Binder mutations at the surface of a Leptolyngbya boryana protein

Our target was the uncharacterized 14.6 kDa protein in the sodA1 3' region of Leptolyngbya boryana: MQTLAQMDILVVDDDPDTRDLLRFMLEDEGAIVTVAPNAKEALSLLERELPKLLVSDVAMPEMDGFELIGRVRELPKGETLPAIALTAYAREEDRQAALRSGFNDYLTKPVDPLELIRLVQQYCLAFPPDA

We started from this 81-residue minibinder: STVRITIRFEGDDPEQLRQAVEWILRYAEHLGLDVEVRVEGDTVTIEIRGLSPIQAYVIRGFVRMIARFLGLEVRVEIEED

Structure prediction before any mutation:
Amino acid sequence: MQTLAQMDILVVDDDPDTRDLLRFMLEDEGAIVTVAPNAKEALSLLERELPKLLVSDVAMPEMDGFELIGRVRELPKGETLPAIALTAYAREEDRQAALRSGFNDYLTKPVDPLELIRLVQQYCLAFPPDA
Amino acid sequence: STVRITIRFEGDDPEQLRQAVEWILRYAEHLGLDVEVRVEGDTVTIEIRGLSPIQAYVIRGFVRMIARFLGLEVRVEIEED
């Protein structure tokens, strides 16, 4: 049984290796994964249709993940979209910055696949799709 | 057809080597793949068999990300099974 069957997830990361890894791991669990290589493309996708969950790198050129989540929270229904930050730093200040910017949770890089799957399951299942 | 991937990590810090191996083993086990690990001094060799080409590509990217983040040297070989 796939644990994320039919859950729509948007993954935003400027590193193609990370995008491919995350997409494969989540799709292998049954998710429907859309990827974006930067925040601008991610916003274009989000303005058209919200996914069930957003997973976004923080450290991106031009528009970083903090600015991205800030704009997402201003979108219709974006204020309640579950969002997980990917960060290279585990310092308490970095964690608090992600939460203050509007993310619901975070993962440190390098991404542990099983922790990613567990956290994604937690947020996708807490807010199931409309019946 | 399947492929196998051979990963060789090298580094002076045993904890970083252990962490790299742990992440790879946990994920390979989740995928139901057979894994062989050998430890020879400062070198750890991991061999995973029965992968699809896409799985091998993805695991190579994961391995390179781990090595970059932990400061380990890594060599990766992918061969037909």

The structures and binding outcomes you will hear about were all computed, and none was measured.

Picture the target's site as a hydrophobic patch, with L21, F24 and M25 on one helix and P110, P113 and L114 alongside, bordered by the acidic D15, D17, D20, D28, E29 and D112. The binder covered it with two helices, the first presenting W23, R26, Y27 and H30, the second a face running from I54 to F69. Each round mutated the current lead, meaning the best binder so far.

We began with L31->K/M65->V. L31, on the first helix, only grazed target D28, while M65, on the second, rested on target P110. Predicted binding deteriorated, so the start remained the lead. The variant could not be placed reliably on the target, leaving no contacts to explain the loss or tell the mutations apart.

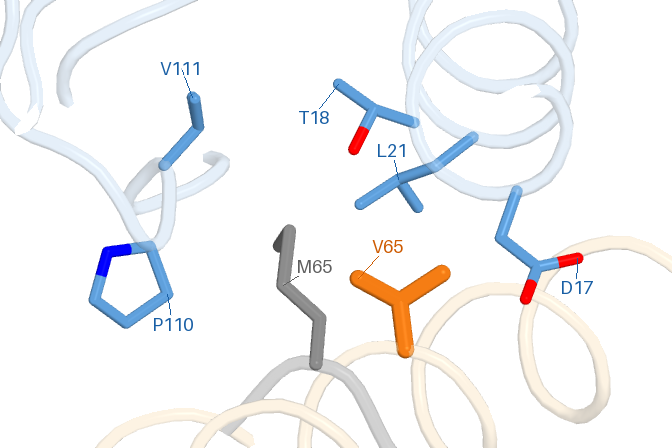
Binder M65->V is shown near target D17, L21 and P110, with the old side chain gray, the new one orange and target residues blue. In every panel, a dashed line is a polar contact in that particular model; the text follows the consensus of the predictions, so the two can differ.

Next came F62->V/I66->W, on the second helix. F62 lay against target L21 and P113, and I66 had no consistent partner. The computed binding call was essentially unchanged, and the pair was set aside. V62 kept both partners, while W66 reached target P110 and P113 and hydrogen-bonded to the target backbone at V111. However, binder R26 lost its salt bridge to target D112, so gains and losses may have cancelled.

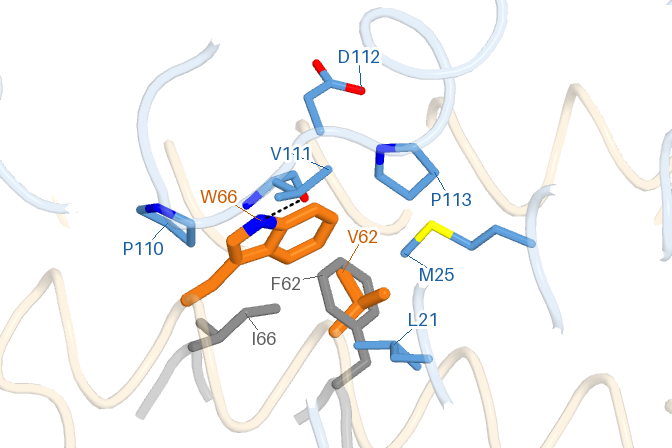
Binder F62->V/I66->W is shown with target L21, P110, V111 and P113.

Round three tried M65->V/F69->D. Both old residues touched target P110, and F69 also met target A88 and K109. This variant was predicted to bind about as tightly as the current lead, which stayed. V65 contacted target D17 and L21, while D69 retained only P110. Tolerance of V65 here cast suspicion on L31->K in round one, although neither was tested alone.

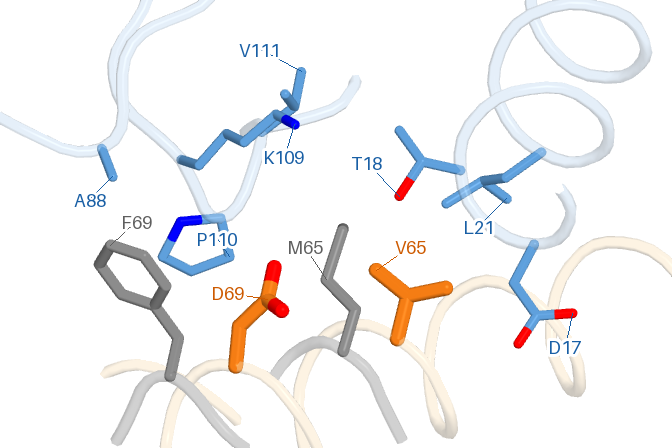
Binder M65->V/F69->D is shown with target D17, L21, A88, K109 and P110.

Round four was G61->A/M65->I. G61, midway along the second helix, made no lasting contact, and M65 sat on target P110. The variant was a keeper, modelled to bind better, and became the current lead. A61 met target D20 and L21, and I65 spanned target D17, T18, L21 and P110. Binder R68 also gained a salt bridge to target D17. An added methyl and a branched side chain plausibly filled space around L21, and alanine favors helices more than glycine does, but the credit belonged to the pair.

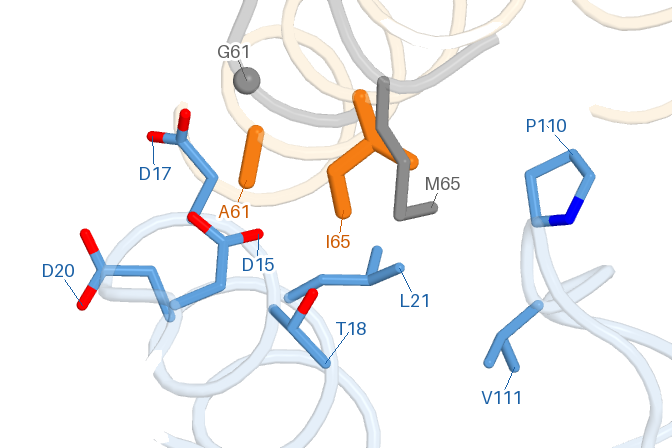
Binder G61->A/M65->I is shown with target D17, T18, D20, L21 and P110.

On that background came Y57->M, replacing a second-helix tyrosine that now leaned on target F24. The thing to know is that it probably weakened the predicted interaction, so tyrosine stayed. M57 still reached F24, but binder F62 lost touch with target L21, a possible cost.

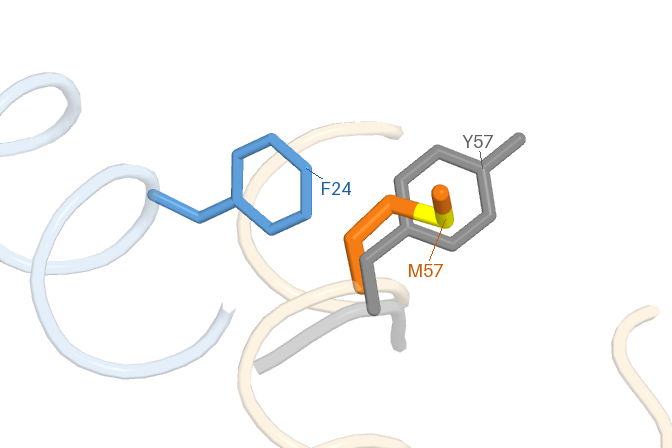
Binder Y57->M is shown beside target F24.

Round six, F69->K, replaced the ring resting on target P110. Modelled binding deteriorated sharply against the current lead, and the mutation was discarded. No dependable bound arrangement emerged. Repulsion from nearby target K109 would fit the earlier tolerance of aspartate, but that remained a guess.

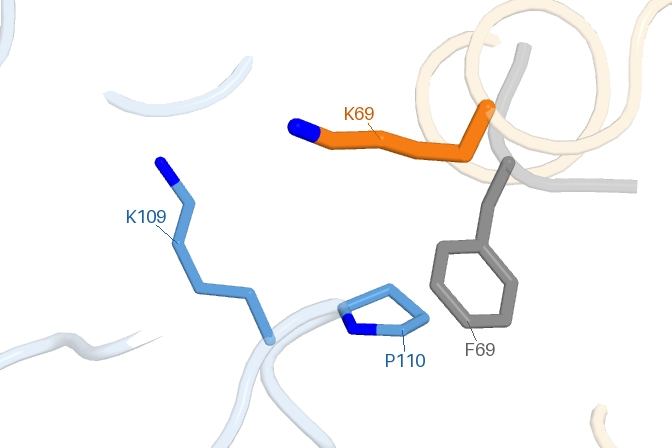
Binder F69->K is shown near target K109 and P110.

Then came Y57->V, again removing the ring beside target F24. The predicted binding call was about the same, so the lead stood. Valine maintained the F24 contact, suggesting that this position did not require an aromatic ring.

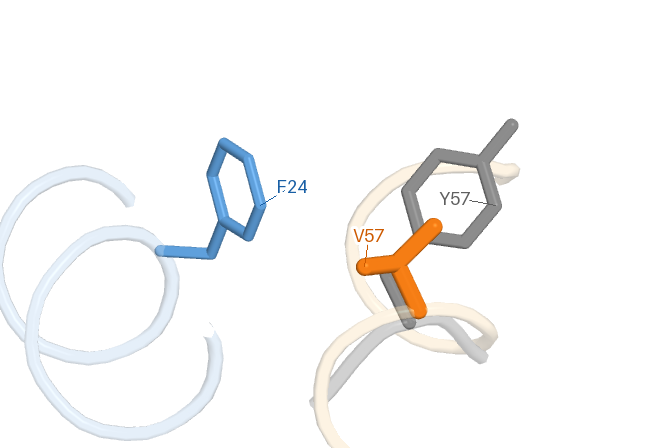
Binder Y57->V is shown beside target F24.

Round eight changed that same neighbor of target F24 with Y57->K. This variant was predicted to bind far more tightly than the current lead and replaced it. K57 lay against F24, and binder I54 picked up contact there too. Lysine can lay its hydrocarbon stem on a ring while offering positive charge to an acidic surface. Still, it formed no salt bridge, and the contacts did not explain so large a gain.

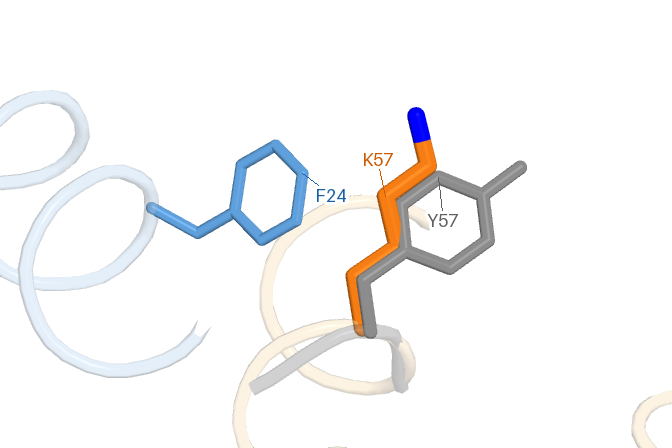
Binder Y57->K is shown beside target F24.

One position along, V58->M lengthened a side chain seated on target F24 and M25. That one was dropped, as it was expected to bind worse. M58 held F24 but lost M25, and binder W23 slipped off target P110. The longer chain may have nudged the binder out of position.

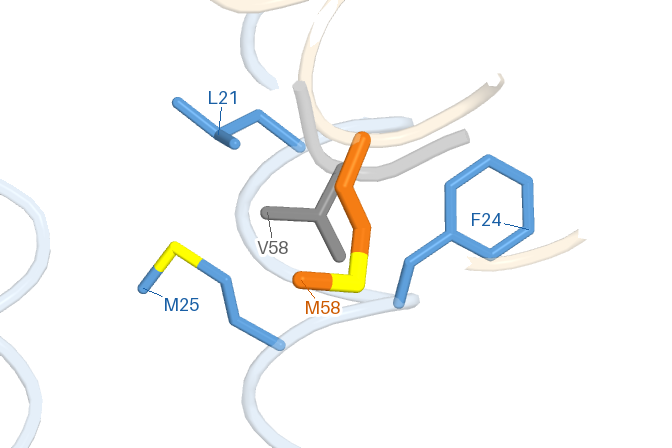
Binder V58->M is shown with target L21, F24 and M25.

Round ten returned to the first helix with W23->I, where tryptophan lay on target P110. The point here is that the mutation weakened the computed interaction, so W23 stayed. Isoleucine found no regular partner. Aromatic faces stack well against proline, and the smaller side chain probably could not span the gap.

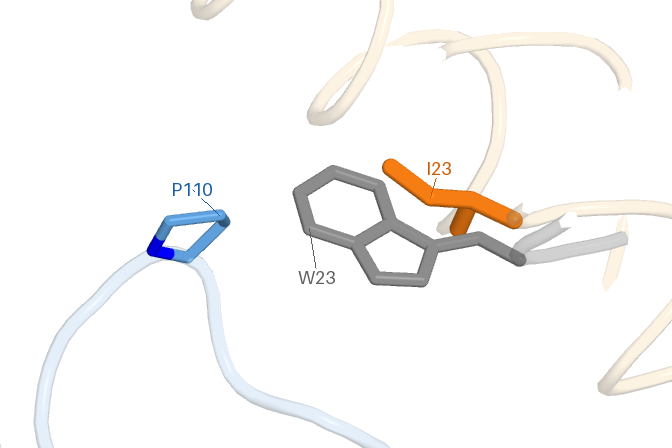
Binder W23->I is shown beside target P110.

Next, V58->A shortened the valine facing target F24 and M25. Predicted binding improved greatly, making this the current lead. Alanine kept both contacts, while binder Q55 gained a hydrogen bond to target D28 and binder H30 met target I117, although binder I65 left target P110. Less bulk likely let the helix settle closer.

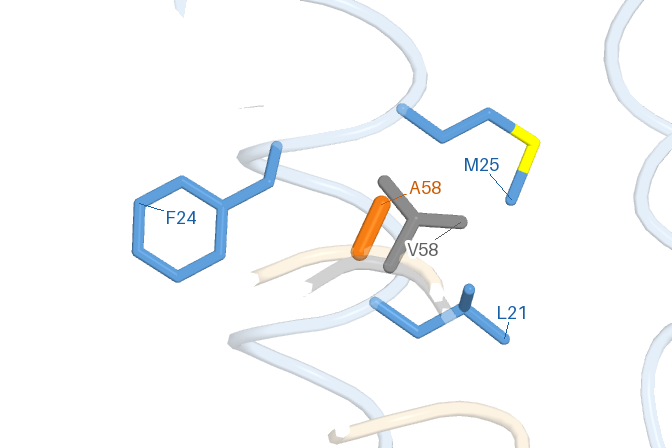
Binder V58->A is shown with target L21, F24 and M25.

Round twelve, A58->F, put a ring where that methyl met target F24 and M25. The computed binding call was much weaker, and alanine was retained. F58 touched more of the target, adding L21 and D28, yet the binder lost the Q55 hydrogen bond and the W23 contact with target P110. The ring probably acted as a wedge, consistent with the methionine result.

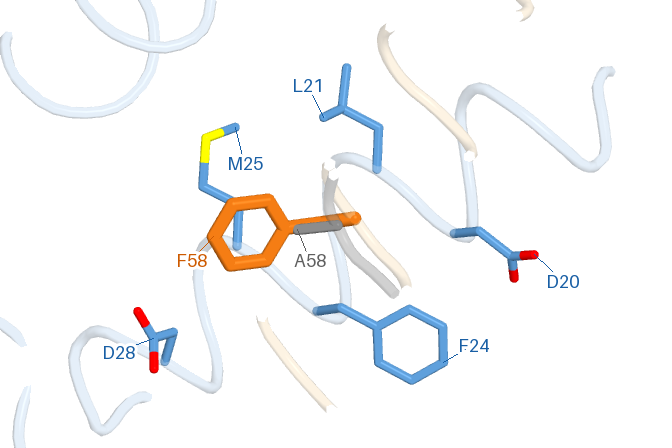
Binder A58->F is shown with target L21, F24, M25 and D28.

With F69->M we revisited the phenylalanine on target P110. The variant was expected to bind about as tightly as the current lead and was not carried forward. Methionine preserved that contact, so another hydrophobic side chain apparently sufficed.

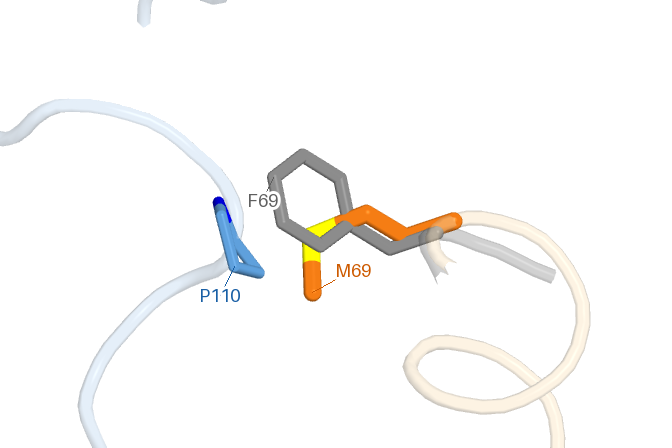
Binder F69->M is shown beside target P110.

Round fourteen combined R26->I/K57->F. R26, on the first helix, formed a salt bridge with target D112, and K57 touched target F24. The prediction was no real gain or loss, and the lead stayed. I26 traded the salt bridge for contact with target L114, F57 remained on F24, and binder Q55 lost its hydrogen bond. Either both mutations were nearly neutral or one offset the other.

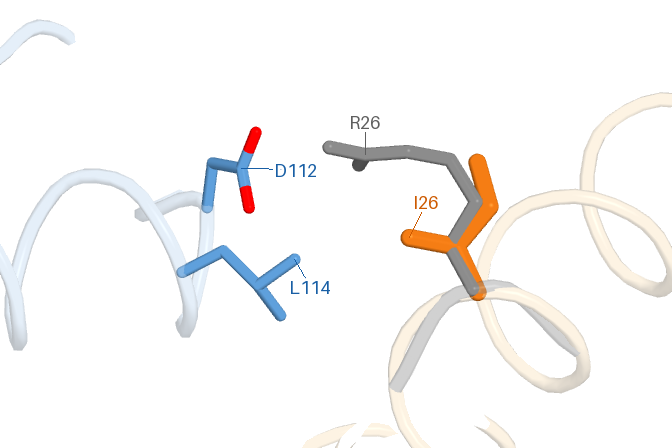
Binder R26->I is shown with target D112 and L114.

The best design overall carried Y57->K/V58->A/G61->A/M65->I and was predicted to bind far better than the start: STVRITIRFEGDDPEQLRQAVEWILRYAEHLGLDVEVRVEGDTVTIEIRGLSPIQAKAIRAFVRIIARFLGLEVRVEIEED

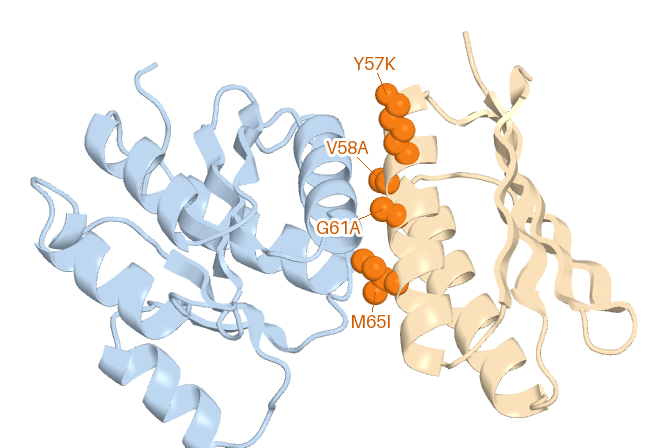
The whole final complex is shown with the target pale blue, the binder pale orange and side chains that differ from the start as orange spheres.

So what did this target want? The predictions favored a close-fitting helix over target L21, F24 and M25, with a small side chain at binder position 58 and the binder pair A61 and I65. Lysine was the best single mutation at binder position 57, though phenylalanine matched it when accompanied by I26.

Around that center, the predictions favored aromatic binder W23 against target P110, with either phenylalanine or methionine at binder position 69. The best model also set binder Y27 and F62 against target P113 and met the acidic border with binder R26, H30, Q55, R64 and R68, although their individual contributions were not isolated. What the predictions advised against in the binder was bulk at 58, lysine at 69 and trading the ring at 23 for isoleucine.